# Designing a minibinder for a bacterial peptidyl-prolyl cis-trans isomerase

The target was a bacterial peptidyl-prolyl cis-trans isomerase.

Target sequence: MPAAHILMTTTVGPMTLELDAENAPKTVENFLSYVADGFYDGTIFHRVIDNFMIQGGGFTADMEQKETKAPIENEANNGLKNAHGTIAMARTQDPHSATAQFFINVQDNDFLNHTGENMQGWGYTVFGKVTQGEDVLDKIRCVQTGGQAGHQDVPVEPIIIESVTVIDD

Starting minibinder sequence: EKEKVKKQYNIMKKYMTSNLPEMEKKMGKEKAEEMMKQMEEYMENGEYDKLMALMPQIFDEFIMNQQ

Predicted starting complex, target first:
């Protein structure tokens, strides 16, 4: 079973991720469709909370939210856990509302895991993990943050996702 | 382990305090105050399993719902 491997190049360095198309097929397909469009190029990590997660893929450095495709079904019932280093889909309160935004866990966040098919229990779909570039992840999680454009926890110096590309092993 | 729960509690408390008016609007003032009190009691008494059981609702409603 070929895993999808991606290279996420940021202004503070590269990270390699392995995506789990077997356990999160709709989520990985959706993410890769944004990658193929170049959607993530020039977006930022707009929300960084040390000891929790780093979130990106939806806003430009000017804090403008990019238009997205249709939302996808929540796949958090796939058994994958929101452990340190995993990538998962951000969403609204509707469990089935994820589009483009993602977060990378920088702590084991068990309270984000699926416990049941209800509003509070659906959790957040894990669809992969960082396999190289943990040092980059560590740099991002510790940056200085503040309020900007009505958002909290925004990196003072923008951390820009320069490109996201599929790589072959 | 206790240090991880303490860090998560501090994050949760920060966001609930910062967003109290919105929290009160969504769930009612009485319920919001009860939740904050219950959370503080669990932390003070070392009832970490019970504190962790409250976290999904709070993080989902007030921290993760900032997309």
């Amino acid at each position: 079973m070929p895993a999808a491997h991606i290279l996420m190049t940021t202004t503070v360095g590269p990270m390699t991720l392995e995506l789990d198309a077997e356990n999160a097929p709709k989520t990985v397909e959706n993410f890769l469709s944004y990658v193929a469009d170049g959607f993530y190029d020039g977006t930022i990590f707009h929300r960084v909370i040390d000891n929790f997660m780093i979130q990106g893929g939806g806003f430009t450095a000017d804090m403008e939210q990019k238009e997205t495709k249709a939302p996808i079904e929540n796949e958090a019932n796939n058994g994958l856990k929101n452990a340190h280093g995993t990538i998962a889909m951000a969403r609204t309160q509707d469990p089935h509302s994820a589009t483009a935004q993602f977060f990378i866990n920088v702590q084991d966040n068990d309270f984000l895991n699926h416990t049941g098919e209800n509003m509070q229990g659906w959790g957040y779909t894990v669809f992969g993990k960082v396999t190289q570039g943990e040092d980059v992840l560590d740099k991002i999680r510790c940056v200085q943050t503040g309020g900007q454009a009505g958002h909290q926890d925004v990196p003072v110096e923008p951390i820009i996702i320069e490109s996201v590309t599929v790589i072959d092993d | 382990e206790k240090e991880k729960v303490k860090k998560q509690y501090n994050i949760m408390k920060k966001y609930m305090t910062s967003n109290l008016p919105e929290m009160e609007k969504k769930m009612g003032k009485e319920k919001a105050e009860e939740m904050m009190k219950q959370m503080e009691e669990y932390m003070e008494n070392g009832e970490y399993d019970k504190l962790m059981a409250l976290m999904p609702q709070i993080f989902d409603e007030f921290i993760m719902n900032q997309q």

All structures and effects described here are computational predictions, and none has been confirmed by experiment.

## Trial 1: Asn19→Ile

Asn19, in the binder's first helix, only grazed the target's Gln152. Replacing it with isoleucine was expected to reduce affinity sharply. The variant could not be placed reliably on the target, and so faint an original contact did not explain the loss.

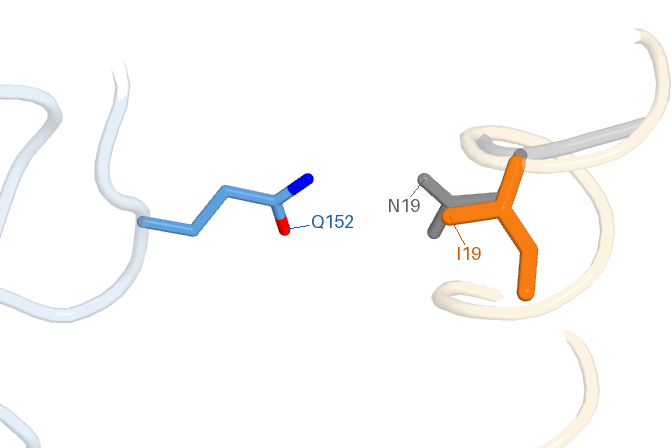
Asn19→Ile overlaid on the parent's pose near target Gln152, with the old side chain gray, the new one orange and the target blue. Only one of the repeated predictions is pictured each time, with dashes for its possible hydrogen bonds; the description keeps to bonds found in a majority of the models.

## Trial 2: Gln67→Met

The binder's terminal Gln67 rested against target Ala90, Arg91 and Gln101 and hydrogen-bonded to the backbone of Arg91 and Thr92. Methionine was expected to leave affinity about the same, and the change was not kept. It preserved the packing without the hydrogen bonds, suggesting that occupying this spot mattered more than polarity.

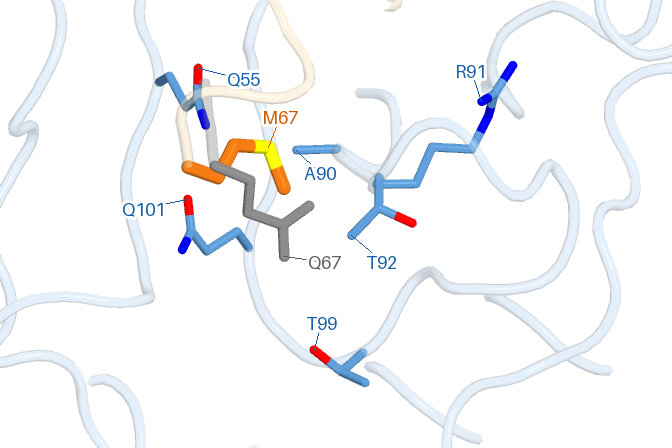
Gln67→Met beside target Ala90, Arg91, Thr92 and Gln101.

## Trial 3: Tyr15→Phe

Tyr15, in the binder's first helix, lay against target Ile49 and Asp153 and hydrogen-bonded to the latter. With phenylalanine, affinity was expected to fall, and the binding pose became uncertain. Phenylalanine lacks only tyrosine's hydroxyl, so losing the bond to the aspartate was the likely cause.

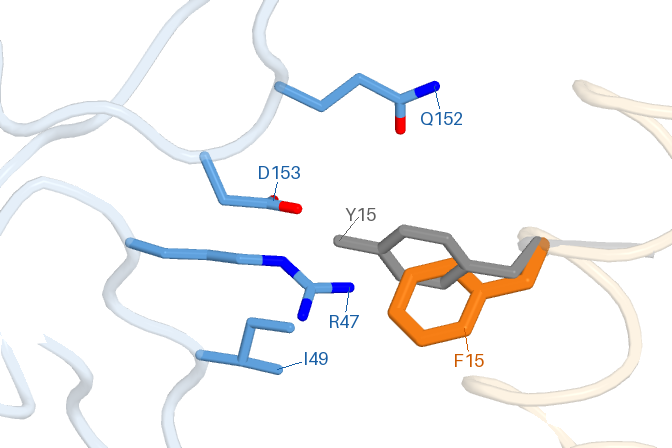
Tyr15→Phe overlaid on the parent's pose near target Ile49 and Asp153.

## Trial 4: Lys4→Tyr

Near the start of the binder's first helix, Lys4 leaned on target Gln107. A large reduction in affinity was expected from tyrosine, which gave no dependable pose. A flexible, positive side chain may have suited this loop, with its acidic Asp108 and Asp110, better than a rigid ring.

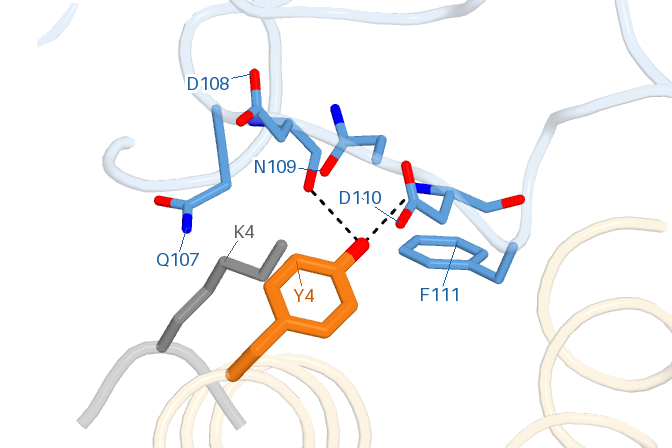
Lys4→Tyr near target Gln107, Asp108 and Asp110.

## Trial 5: Asn19→His

This change returned to binder Asn19 and its light contact with target Gln152. Histidine was expected to reduce affinity, though less severely than isoleucine, and again the pose was unresolved. The position may have preferred a small polar residue, but the contacts offered little evidence.

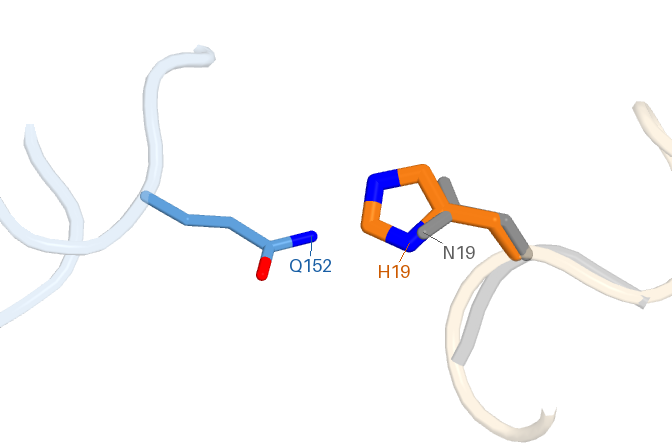
Asn19→His overlaid on the parent's pose beside target Gln152.

## Trial 6: Phe59→Met

Phe59, in the binder's third helix, sat against target Phe52 and Phe111. The switch to methionine was expected to weaken binding, and no trustworthy complex emerged. Although hydrophobic, methionine probably could not replace a broad, flat ring among these aromatic neighbors.

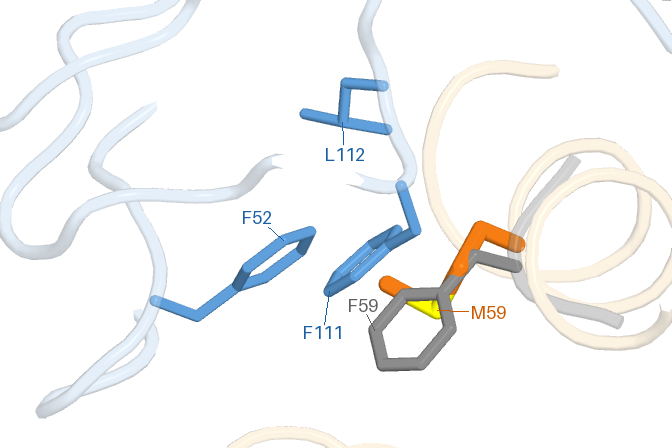
Phe59→Met near target Phe52, Phe111 and Leu112.

## Trial 7: Gln8→Tyr

From the binder's first helix, Gln8 hydrogen-bonded to the backbone of target Asp108 and touched Phe111. Tyrosine was expected to enhance affinity, and this variant became the parent sequence.

Tyr8 kept both interactions and added a hydrogen bond to target Asn109. Its ring plausibly suited the phenylalanine while its hydroxyl reached the polar loop. Elsewhere, binder Lys7 and Ser18 gained hydrogen bonds to target Asn51 and Gln152, respectively, while a few packing contacts disappeared.

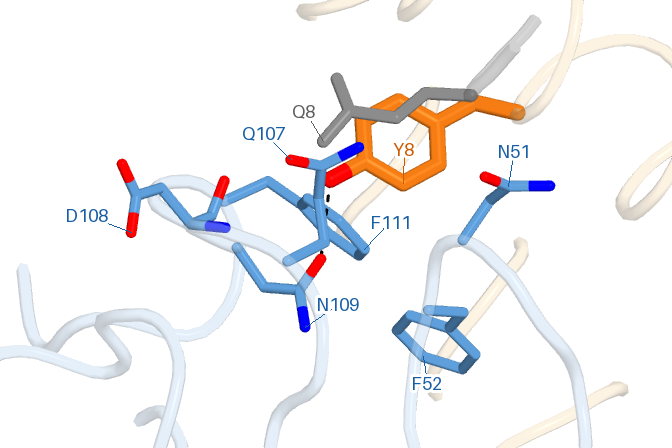
Gln8→Tyr beside target Asp108, Asn109 and Phe111.

## Trial 8: Lys7→Ala

The neighboring binder residue, Lys7, both touched and hydrogen-bonded to target Asn51. Shortening it to alanine was expected to enhance affinity, so the change joined Tyr8 in the parent sequence.

Ala7 still touched Asn51 without the hydrogen bond, and binder Ile11 gained contact with target Phe52. The smaller, helix-favoring residue may have let the first helix settle more snugly.

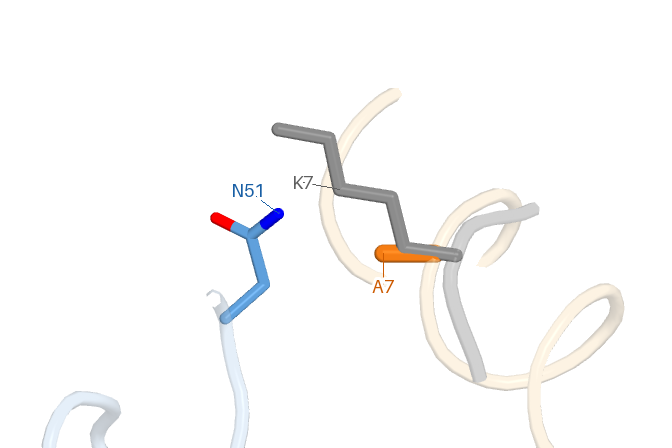
Lys7→Ala next to target Asn51.

## Trial 9: Pro56→Ala

Pro56, in the binder's third helix, brushed target Phe111 and Gln120. Alanine was expected to reduce affinity greatly.

Its own contacts were just as faint, but the first helix's contacts shifted. Binder Lys4 traded its hold on target Gln107 and the Asp108 backbone for salt bridges with Asp108 and Asp110, and binder Ala7 left target Asn51. Proline may therefore have set a backbone shape that positioned both helices.

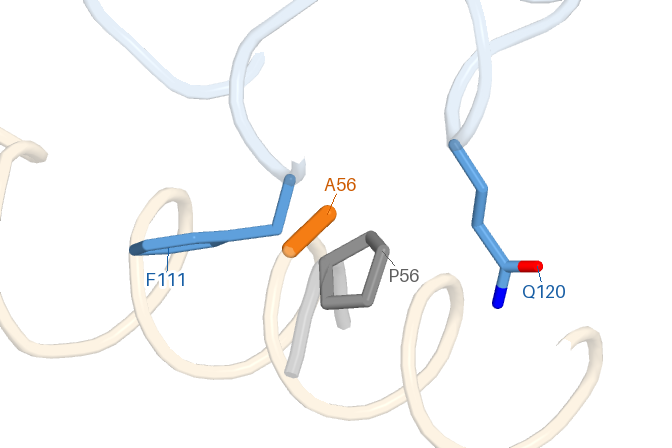
Pro56→Ala near target Phe111 and Gln120.

## Trial 10: Tyr15→Trp

In the parent sequence, Tyr15 now hydrogen-bonded to target Arg47 and Asp153 and lay against both, as well as Ile49 and Gln152. With tryptophan, a steep drop in affinity was expected, and the pose was unreliable. Like phenylalanine, it lacked the hydroxyl, and its greater bulk may have compounded the problem.

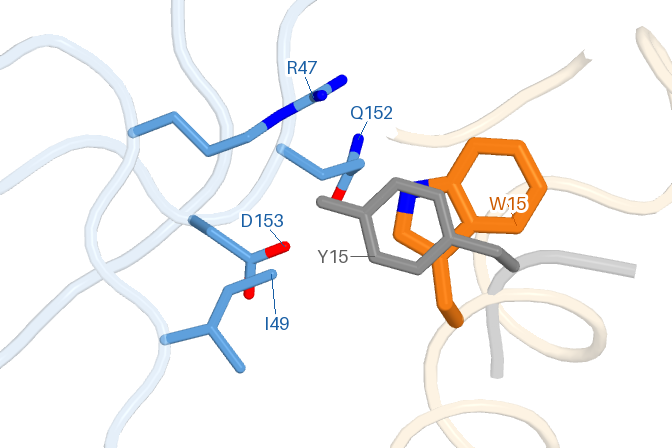
Tyr15→Trp among target Arg47, Ile49, Gln152 and Asp153.

## Trial 11: Ile11→Asn

Ile11, in the binder's first helix, nestled against target Ile49 and Phe52. Asparagine was expected to reduce affinity substantially and yielded no convincing pose. A polar amide was probably a poor partner for this greasy patch, where it would shed water without finding replacement hydrogen bonds.

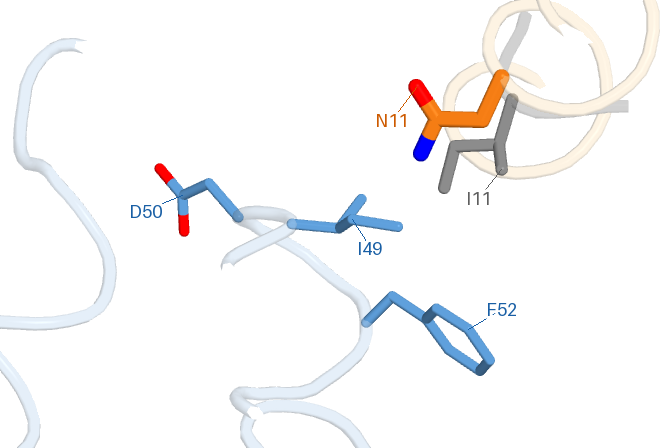
Ile11→Asn overlaid on the parent's pose near target Ile49 and Phe52.

## Trial 12: Ile63→Pro

Late in the binder's third helix, Ile63 made a backbone hydrogen bond to target Arg47. Much weaker binding was expected with proline, and the variant's placement was uncertain. Proline cannot donate a helical hydrogen bond, so it probably distorted the turn facing the arginine.

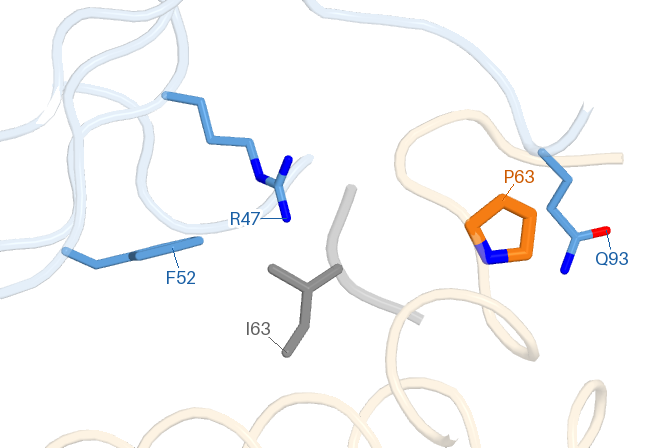
Ile63→Pro overlaid on the parent's pose near target Arg47 and Phe52.

## Trial 13: Asp60→Glu

Asp60, also in the binder's third helix, hydrogen-bonded to target Tyr124. Lengthening it to glutamate had no clear expected effect on affinity, and the parent sequence stayed as it was. Glu60 kept that bond and formed a salt bridge with target Arg91, as aspartate had in the starting design. Either acid apparently served.

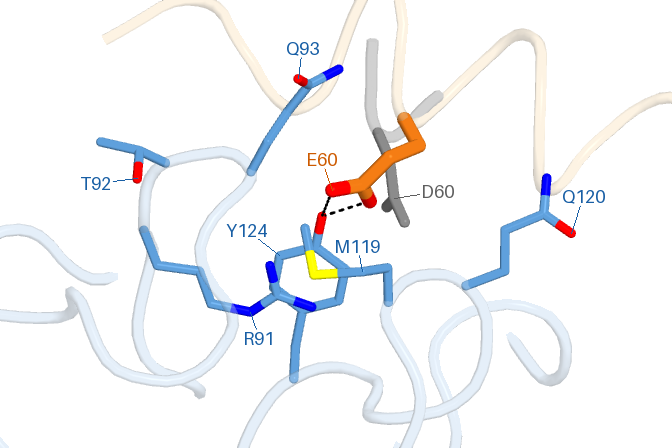
Asp60→Glu beside target Arg91 and Tyr124.

## Trial 14: Tyr8→Val

Binder Tyr8 touched target Phe111 and hydrogen-bonded to Asn109 and the Asp108 backbone. Valine was expected to reduce affinity by a wide margin. It retained the Phe111 contact but neither hydrogen bond. Since both glutamine and tyrosine had bonded to the loop, the position seemed to need reach and a polar tip.

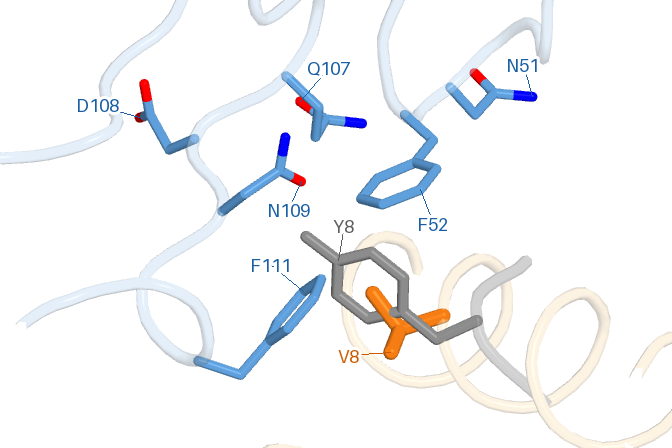
Tyr8→Val near target Asp108, Asn109 and Phe111.

## Trial 15: Glu61→Asp

Glu61, in the binder's third helix, made only glancing contact with target Gln93. The expected result of aspartate was a large loss of affinity.

Asp61 had no persistent target contact. Farther away, binder Tyr15 stopped packing against target Gln152 and Asp153, and binder Ser18 lost its bond to Gln152, although some other contacts formed. Aspartate's weaker preference for helices may have altered how the binder sat.

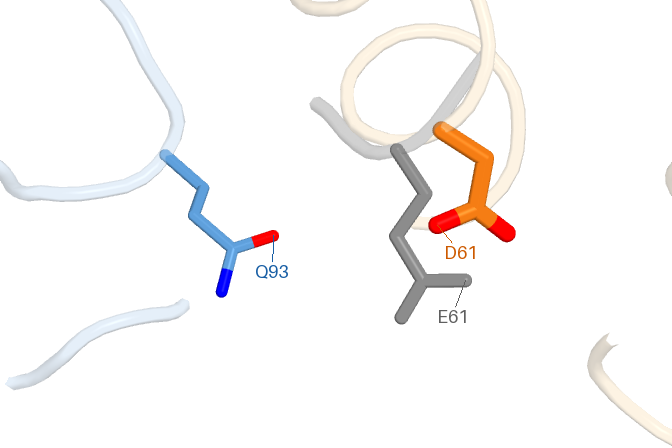
Glu61→Asp near target Gln93.

## Trial 16: Ile63→Phe

Binder Ile63 engaged the target through its backbone hydrogen bond to Arg47, with no steady side-chain packing. Phenylalanine was expected to enhance affinity and entered the parent sequence alongside Ala7 and Tyr8.

Phe63 kept the bond and spread across target Arg47, Ile49, Phe52 and Met53. The ring probably filled a largely hydrophobic space that isoleucine had underused. Binder Tyr8 and Met12 also gained contact with target Phe52, while binder Met64 lost it.

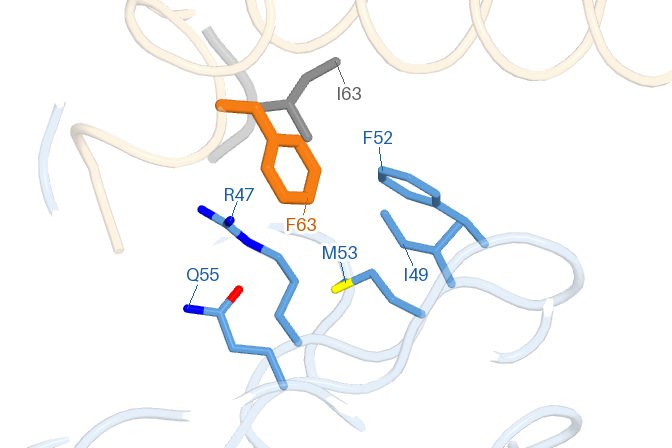
Ile63→Phe among target Arg47, Ile49, Phe52 and Met53.

## Trial 17: Pro56→Ala

In the updated parent sequence, Pro56 still only skimmed target Phe111 and Gln120. Alanine was again expected to reduce affinity sharply, this time without a credible pose. The repeated loss supported a structural role for the proline.

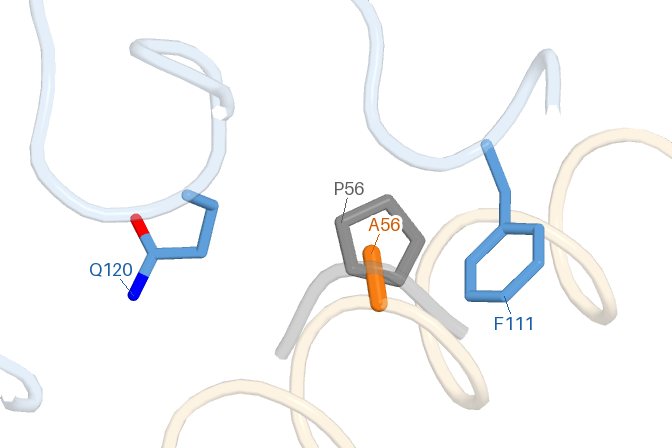
Pro56→Ala in the updated parent, near target Phe111 and Gln120.

## Trial 18: Lys4→His

Binder Lys4 rested on target Gln107 and hydrogen-bonded to the Asp108 backbone. With histidine, affinity was expected to fall steeply, and the complex could not be modelled with confidence. Being shorter and mostly uncharged, histidine, like tyrosine, probably could not stand in for lysine's flexible, positive tip.

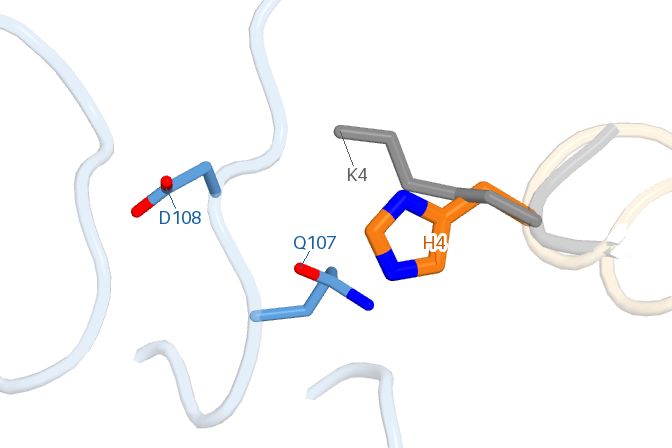
Lys4→His overlaid on the parent's pose near target Gln107 and Asp108.

## What the target wants from a binder

The best design carried Lys7→Ala + Gln8→Tyr + Ile63→Phe. Its interface was modelled with confidence, and it was expected to bind far more strongly than the starting design.

Final sequence: EKEKVKAYYNIMKKYMTSNLPEMEKKMGKEKAEEMMKQMEEYMENGEYDKLMALMPQIFDEFFMNQQ

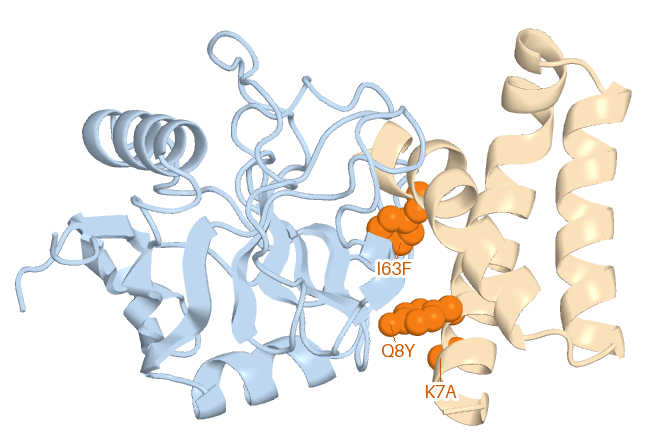
The final complex, with the target pale blue, the binder pale orange and the side chains that differ from the start as orange spheres.

The predictions favored a hydrophobic center built by the binder's first and third helices. Binder Ile11 and Phe63 covered target Ile49 and Phe52, while binder Phe59 met target Phe52, Phe111, Leu112 and Tyr124. Aromatic rings did best at 59 and 63, and a nonpolar side chain at 11. Binder Met12, Met52, Met55 and Met64 extended this packing, though none was varied.

Around that center, the predictions favored polar tips that reached the target's loops: binder Lys4 and Tyr8 toward target Gln107, Asp108 and Asn109, binder Tyr15 toward target Asp153, and either acid at binder position 60 toward target Arg91 and Tyr124. Alanine was preferred to lysine at binder position 7, and position 67 accepted glutamine or methionine.

The changes to avoid, by these predictions, were rings at binder position 4, valine at 8, a polar amide at 11, loss of the hydroxyl at 15, methionine at 59 and proline at 63. Binder Asn19, Pro56 and Glu61 were also best left alone: they hardly met the target, yet every replacement tried was expected to reduce affinity.